Target sequence: MPHYLLSESARQDILSIRDYTLETWGTAQAGKYLSMLKQRLEWLAGNPALGKNRDEVSEGYLSFPEGRHVIFYRLDEDGIEVIAIVHQSEDIDTHFSE

Starting antibody Fv: VH: EVQLVESGGSVVQPGRALRLSCAASGITFSSYDMYWVRQAPGKGLEWLGVIFYDGRRKYYADSVKGRFTISRDNSKNTLYLQMNSLRIEDTAVYYCAKGTGLFSSSPEDQDVWGQGTTVTVSS VL: QSVLTQPRSVSGSPGQSVTISCTGTSSDIGGANYVSWYQQHPGKAPKFMIYDVSKRASGVPDRFSGSKSGNTASLIISGLQAEDEADYYCSSEVNLTATVFGGGTQLTVL

This is the structural model for those sequences.
């Protein structure tokens, strides 16, 4: 069954998104937003080739937008590895330089 | 391996306070949300509340809101439950637990519980 | 906060399969919530069995499986063994901040 794995960076991104959305939108809307992100990750695991090629960031990277964020991932043997989840306005070079 | 050990359970009179501790080892404690669950004798599990990984956000069950306070000291890998204005119905085994993390995707993100500490509130 | 509904007890014979249901609402089970299952033997702490609806925790035998349909999550135990006799609890995380448990189901292996 296709699955996704989270890198440590992606896990930290998800925690930050939770903190921000709870602070800004409250529990109900934050819950809906995080649920939407999770569903997208599950969908991408089953549809991994549908992302945009992002080899300019790192060879093999793909991206897919969801809500206010862009999911960066790469193919894995039985699904995807999620590398980062960055806000659509974030400087990509700065985020991945670390 | 991850271990959680609760302590501080005792017999106390109604209206008194008690502080429980939960010592964590085998994990990067500051990376995980932590929570408390209790189980009254012969009853089911009752979630009491959660404290986020950095200690900044806390949420409580209605049954204990205003009386119980969860805190953590990430430098000591320790979780606390301060229980004030204790009632007879607070009698239970109290468990601490490490959260699975958001979007649990690997074995290390799995839930871990301590063995529990018993609080008895009686006159 | 609401309590998820589980049958009080279920039973089965060794080698049979049983299903334990966990019914809630669209706000706890029916949404894309994190559903977990715990096993508890008498006098012991609960043991984490299933997370994220259908994923087995480390060391949990393949005969334990989970699923969800609508507002009902299910724990399926196939090939029942005497050691499976225990209490089983479901849980769900609601709106990122709260966990709701089911009332528990006592499984008897006859």
């Amino acid at each position: 069954m296709p699955h996704y794995l989270l890198s440590e960076s992606a896990r930290q991104d998800i925690l930050s998104i939770r903190d921000y959305t709870l602070e800004t939108w409250g529990t109900a809307q934050a819950g809906k937003y995080l649920s939407m992100l999770k569903q997208r990750l599950e969908w991408l695991a089953g549809n991994p080739a549908l992302g945009k090629n992002r080899d300019e960031v790192s060879e093999g990277y793909l991206s897919f937008p969801e809500g206010r964020h862009v999911i960066f991932y790469r193919l894995d043997e039985d699904g995807i590895e999620v590398i980062a989840i960055v806000h659509q306005s974030e400087d990509i070079d700065t985020h991945f330089s670390e | 391996e991850v271990q959680l050990v609760e302590s501080g359970g005792s017999v106390v009179q109604p209206g008194r306070a008690l502080r429980l501790s939960c010592a964590a080892s085998g994990i990067t404690f500051s990376s995980y949300d932590m929570y408390w669950v209790r189980q009254a004798p012969g009853k089911g599990l009752e979630w009491l509340g959660v404290i986020f990984y950095d200690g900044r956000r806390k949420y409580y069950a209605d049954s204990v809101k205003g009386r119980f306070t969860i805190s953590r000291d990430n430098s000591k890998n320790t979780l606390y439950l301060q229980m004030n204005s204790l009632r007879i119905e607070d009698t239970a085994v109290y468990y601490c637990a490490k959260g699975t993390g958001l979007f649990s995707s690997s074995p290390e993100d799995q839930d871990v519980w301590g063995q529990g500490t018993t609080v008895t509130v009686s006159s | 906060q609401s309590v998820l509904t589980q049958p009080r007890s279920v039973s089965g014979s060794p080698g049979q399969s049983v299903t334990i249901s966990c019914t809630g609402t669209s706000s706890d089970i029916g949404g894309a919530n994190y559903v977990s299952w715990y096993q508890q033997h008498p006098g012991k702490a609960p043991k984490f069995m299933i997370y994220d609806v259908s994923k087995r925790a480390s060391g949990v035998p393949d005969r334990f499986s989970g699923s969800k349909s609508g507002n009902t999550a299910s724990l399926i135990i196939s090939g029942l063994q005497a050691e499976d006799e225990a209490d089983y609890y479901c849980s769900s995380e609601v709106n990122l901040t709260a966990t709701v448990f089911g009332g528990g189901t006592q499984l008897t292996v006859l």

The target is a toxin from Pseudomonadota. The site comprises helical residues from Glu8 to Glu42 and a strand segment, Tyr4 to Leu6. Antibody residues carry the prefix VH or VL, and unprefixed residues belong to the target. Numbering is sequential along each chain. All structures and effects on binding are computed, and none has been tested experimentally.

Initially, VH Leu102 and VH Phe103 of CDR-H3 rest on a largely hydrophobic surface that includes Ile14, while CDR-H2 covers Leu15, Arg18 and Leu22. Salt bridges join VH Asp33 to Arg18, VH Arg57 to Glu23, and VL Asp52 to Lys38. Each candidate is compared with the parent sequence, the best design up to that point.

## Candidate 1

The binder is altered by VH D109S, and its predicted grip stays about the same. VH Asp109 in CDR-H3 only grazes Arg11, and serine makes no stable contact. VL Ala32 also loses touch with Gln39. Neither contact seems important here, and the parent sequence is retained.

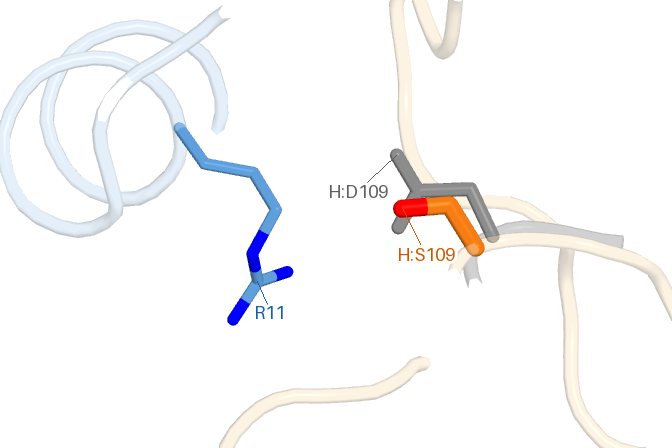
VH D109S near Arg11, with the old side chain in gray, the new one in orange and target residues in blue. Here and below, any dashes link polar atoms that lie close in one sampled model; the description keeps to bonds found in a majority of the models.

## Candidate 2

Introducing VH S104I and VL G30R/T99W increases the predicted affinity. None of the original residues contacts the target steadily, and of their replacements only VH Ile104 brushes it, at Tyr4. Nearby in CDR-H3, VH Ser105 gains packing against Leu6, and both VH Ser105 and VH Ser106 form hydrogen bonds to Arg11. The VL Ala32 contact with Gln39 disappears. A better-seated loop may explain the gain, although no single edit can be credited. This candidate becomes the parent sequence.

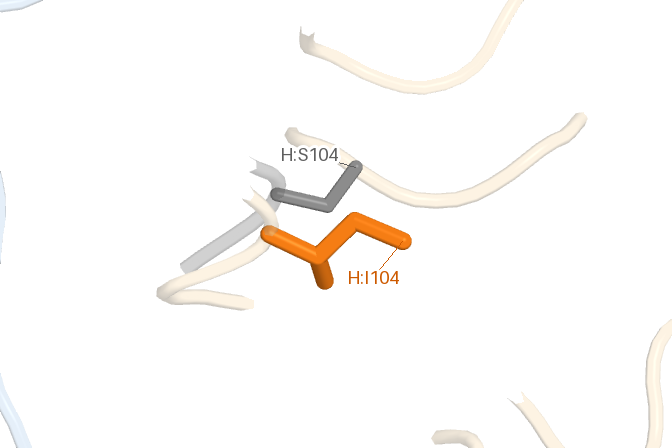
VH S104I, with no target residue close enough to be drawn.

## Candidate 3

VH R56K moves predicted binding in neither direction. This CDR-H2 position has no persistent target contact with either residue, and the positive charge is conserved. The edit is not carried forward.

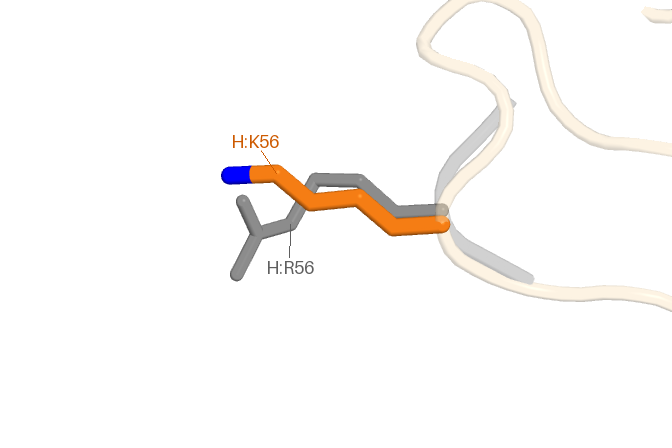
VH R56K, with no target residue within drawing range.

## Candidate 4

The VL L96D variant's engagement with the target is predicted to fade. In CDR-L3, VL Leu96 lies against Leu22, Ala30, Gly31 and Leu34, whereas aspartate contacts only Arg18. A short, charged side chain probably cannot cover this nonpolar patch, and approaching an arginine does not compensate. Leucine stays.

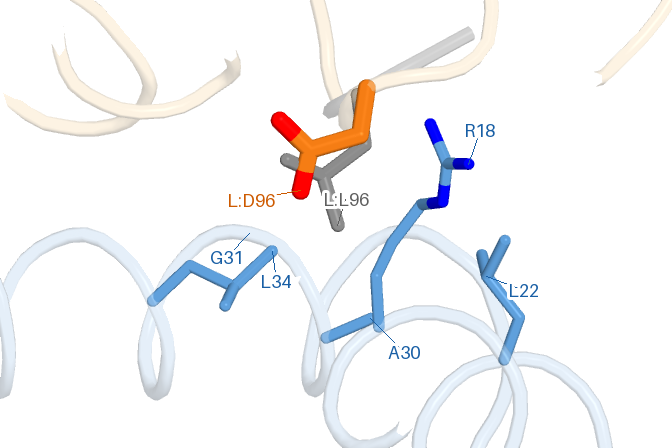
VL L96D beside Arg18, Leu22, Ala30, Gly31 and Leu34.

## Candidate 5

The modeled affinity conferred by VH Y32V/Q110E and VL V94I exceeds that of the parent sequence. These positions, in CDR-H1, CDR-H3 and CDR-L3 respectively, make no stable target contact before or after editing. The contacts therefore offer no explanation, and the individual contributions are unresolved. All three edits are carried forward.

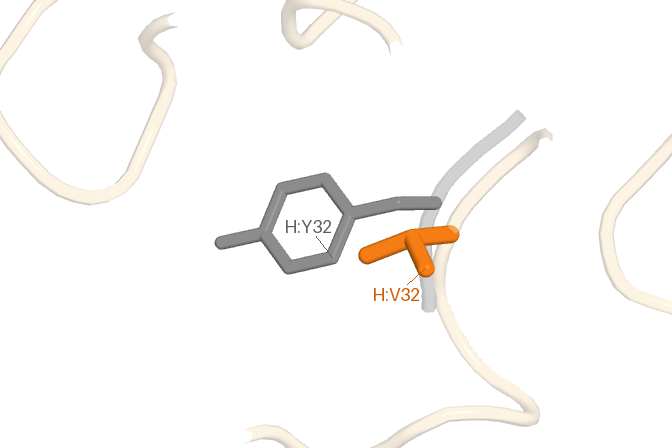
VH Y32V, with no target residue near enough to show.

## Candidate 6

With VH F52I/Y53E/I104V, the binder's predicted grip loosens greatly. In CDR-H2, VH Phe52 packs against Arg18 and Leu22, but isoleucine merely skims Arg18. VH Tyr53 covers Leu15 and hydrogen-bonds to Asp19. Glutamate gives up both interactions, forming a salt bridge with Arg18 while placing its negative charge near Asp19. VH Val104 grazes Tyr4, as isoleucine does.

Elsewhere, VH Leu102 leaves Leu15, VH Glu108 loses packing on Arg11, and VL Thr97 leaves Leu22. New contacts include a backbone hydrogen bond from VH Leu102 to Lys38 and packing of VL Asn95 on Ala28. Lost aromatic surface and charge repulsion are plausible causes of the decline, but the edits are not tested separately. None is kept.

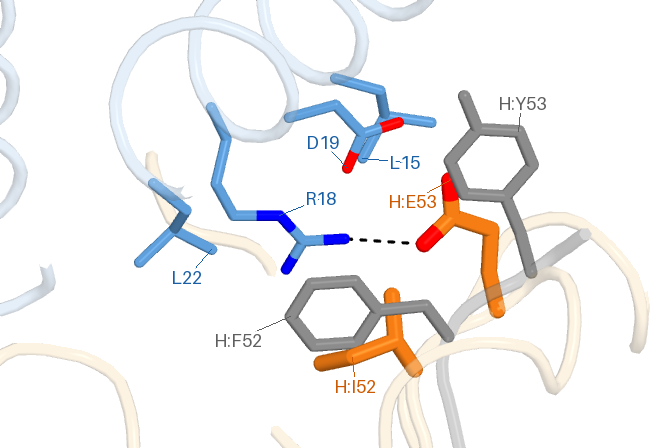
VH F52I/Y53E facing Leu15, Arg18, Asp19 and Leu22.

## Candidate 7

Introducing VL A98S leaves the computed affinity essentially unchanged. Neither residue at this CDR-L3 position touches the target consistently, so the added hydroxyl has no evident partner there. The parent sequence stands.

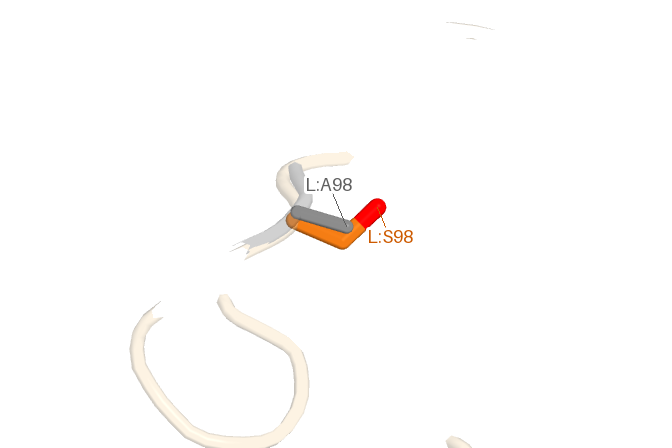
VL A98S, with no target residue close enough to appear.

## Candidate 8

VH F103L has little net effect on predicted binding. VH Phe103 contacts Tyr4, Ile14, Leu34, Leu37, Lys38 and Leu41, and the smaller leucine keeps Tyr4, Ile14 and Lys38. Hydrophobic filling of part of this surface appears sufficient, even without an aromatic ring. With no gain, phenylalanine is retained.

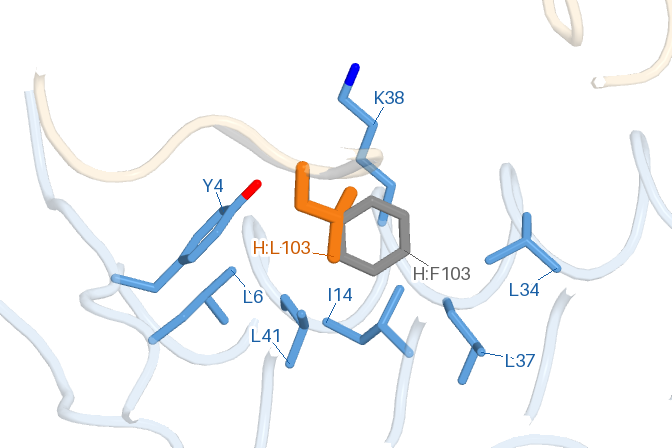
VH F103L among Tyr4, Leu6, Ile14, Leu34, Leu37, Lys38 and Leu41.

## Candidate 9

The VH G99L variant's engagement with the target is expected to intensify. Neither glycine nor leucine at this CDR-H3 position makes a steady target contact. However, VH Leu102 shifts from Ile14, Leu15 and Arg18 to Leu34 and Lys38, and its backbone hydrogen-bonds to Lys38. Replacing a flexible glycine may favor a loop shape that fits better. The same hydrogen bond appears in candidate 6, so it does not by itself ensure a gain. The edit joins the parent sequence.

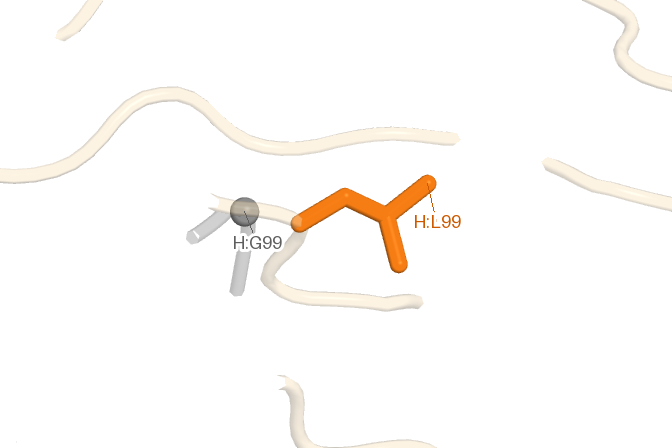
VH G99L, with no target residue within drawing distance.

## Candidate 10

The predicted affinity conferred by VH D54T roughly equals that of the parent sequence. VH Asp54 in CDR-H2 sits near the like-charged Asp19, and threonine removes that pairing without adding a contact. Hydrogen bonds from VH Tyr53 to Asp19 and from VH Ser105 to Arg11 are also lost, perhaps offsetting any relief from repulsion. The edit is not adopted.

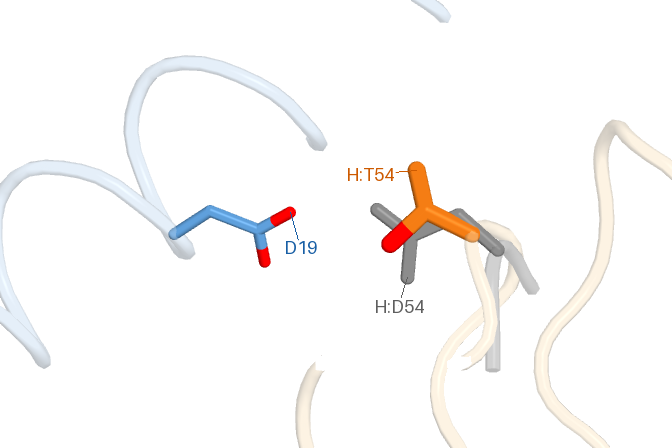
VH D54T next to Asp19.

## Candidate 11

The binder is altered by VH R57K, and its modeled grip remains much as it was. VH Arg57 in CDR-H2 lies along Leu22 and Glu23, while lysine only just reaches Glu23. VH Phe103 picks up contact with Leu37. The arginine's packing seems dispensable, at least with the charge preserved. The parent sequence is unchanged.

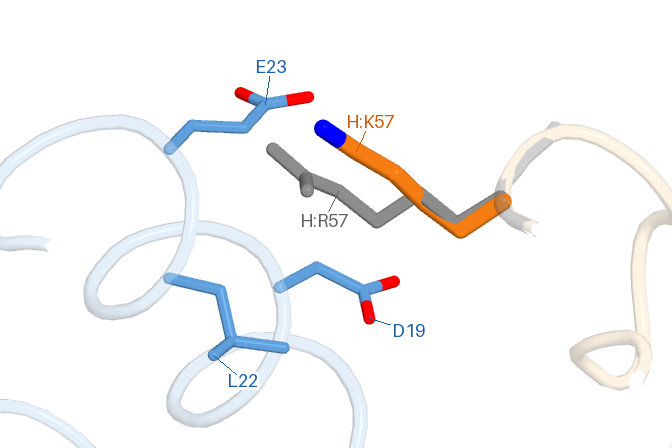
VH R57K near Asp19, Leu22 and Glu23.

## Candidate 12

Introducing VH S105L decreases the predicted affinity. VH Ser105 fits against Tyr4, Leu5 and Leu6, with hydrogen bonds to the Leu6 backbone and to Arg11. Leucine retains only a packing contact with Arg11. That arginine also loses its hydrogen bond to VH Ser106 and its salt bridge to VH Asp109, and VH Tyr53 leaves Leu15. A bulkier side chain with no hydroxyl probably disrupts the close polar fit beside the strand. Serine is kept.

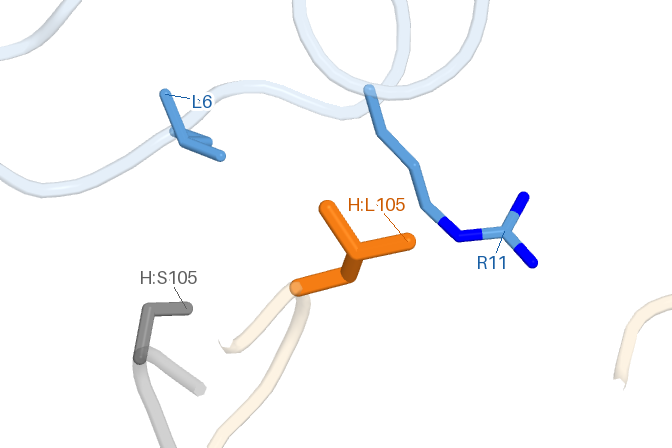
VH S105L near Leu6 and Arg11, with the old binder superimposed on the new pose.

## Candidate 13

VL Y34D pushes computed binding neither up nor down. In CDR-L1, VL Tyr34 rests against Lys38, whereas aspartate makes only glancing contact and no salt bridge. The ring's packing may contribute little, or weak charge attraction may replace it. The edit is set aside.

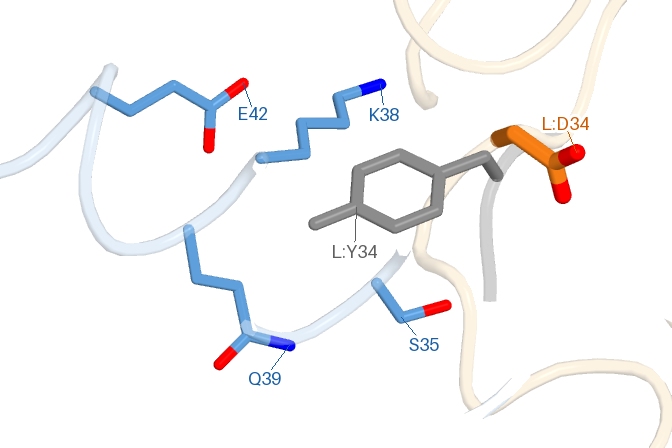
VL Y34D near Ser35, Lys38, Gln39 and Glu42.

## Candidate 14

The VH D33N variant's engagement with the target likely weakens in the model. VH Asp33 in CDR-H1 forms a salt bridge with Arg18, while neutral asparagine only brushes Leu15 and Arg18. Arg18 instead hydrogen-bonds to VH Tyr35 and pairs with VL Glu93. VH Arg57 gains a salt bridge to Asp19, which loses its hydrogen bond to VH Tyr53. Because the two side chains are similar in size, the lost charge is the probable cause, and the rearranged contacts apparently cannot make up for it. Aspartate remains.

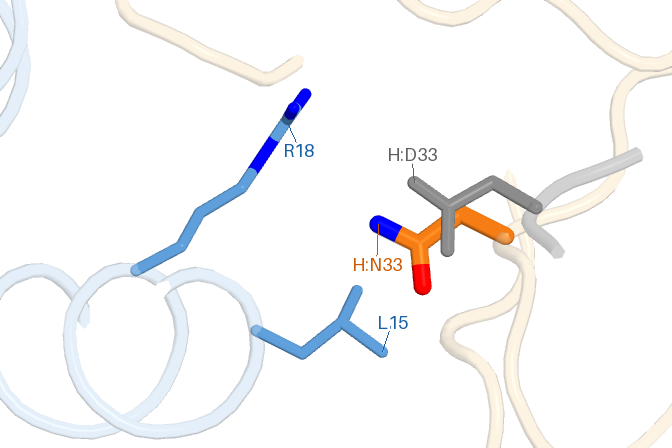
VH D33N beside Leu15 and Arg18.

## Candidate 15

The expected affinity conferred by VH S31T about matches that of the parent sequence. VH Ser31 in CDR-H1 lightly touches Glu8 and Leu15, and threonine grazes only Leu15. An extra methyl group seems to matter little at this edge, and the edit is not retained.

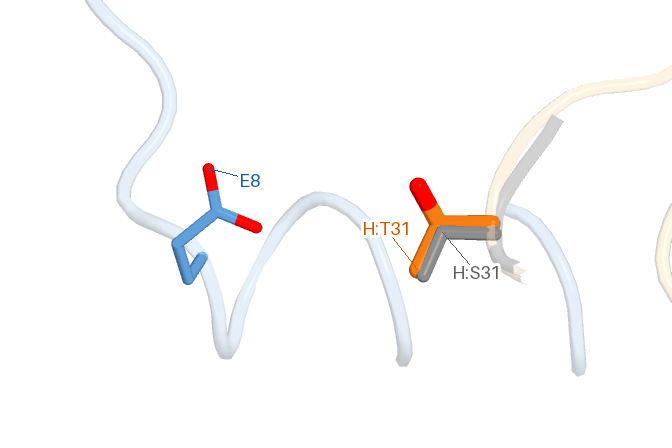
VH S31T near Glu8.

## Resulting design and target preferences

The best design is candidate 9, which carries VH Y32V/G99L/S104I/Q110E and VL G30R/V94I/T99W. It is predicted to bind far better than the starting antibody, with a confidently modeled interface.

Its sequence is: VH: EVQLVESGGSVVQPGRALRLSCAASGITFSSVDMYWVRQAPGKGLEWLGVIFYDGRRKYYADSVKGRFTISRDNSKNTLYLQMNSLRIEDTAVYYCAKLTGLFISSPEDEDVWGQGTTVTVSS VL: QSVLTQPRSVSGSPGQSVTISCTGTSSDIRGANYVSWYQQHPGKAPKFMIYDVSKRASGVPDRFSGSKSGNTASLIISGLQAEDEADYYCSSEINLTAWVFGGGTQLTVL

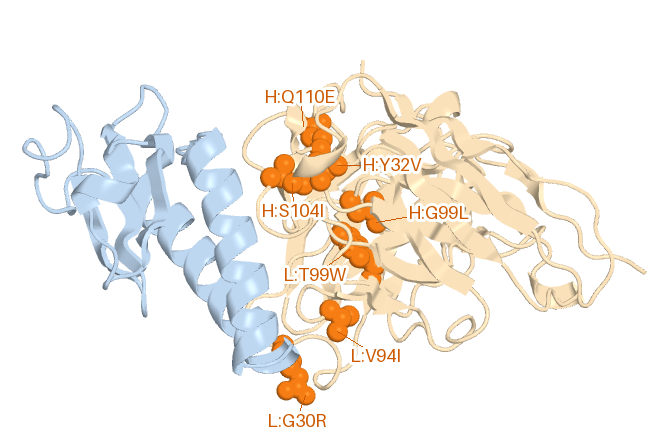
The whole complex, with the target in pale blue, the binder in pale orange and side chains that differ from the start as orange spheres.

The predictions favor an acidic residue at VH 33 for Arg18, a hydrophobic side chain at VL 96 for the patch around Leu22 and Leu34, and a small polar residue at VH 105 beside Leu6 and Arg11. Arg11 also engages VH Ser106, VH Glu108 and VH Asp109. Hydrophobic residues at VH 102 and VH 103 cover the surface around Ile14, Leu34 and Lys38, with either phenylalanine or leucine serving at VH 103. The aromatic pair VH Phe52 and VH Tyr53 appears worth preserving, although the evidence comes from a combined edit.

The modeled gains come from positions with little or no direct contact, possibly through loop shape, while the edits tried at contacting positions are neutral or detrimental. The predictions argue against placing an acid on the nonpolar patch, neutralizing VH Asp33 or crowding the strand at VH 105, and, less certainly, against exchanging the CDR-H2 rings for smaller or acidic side chains.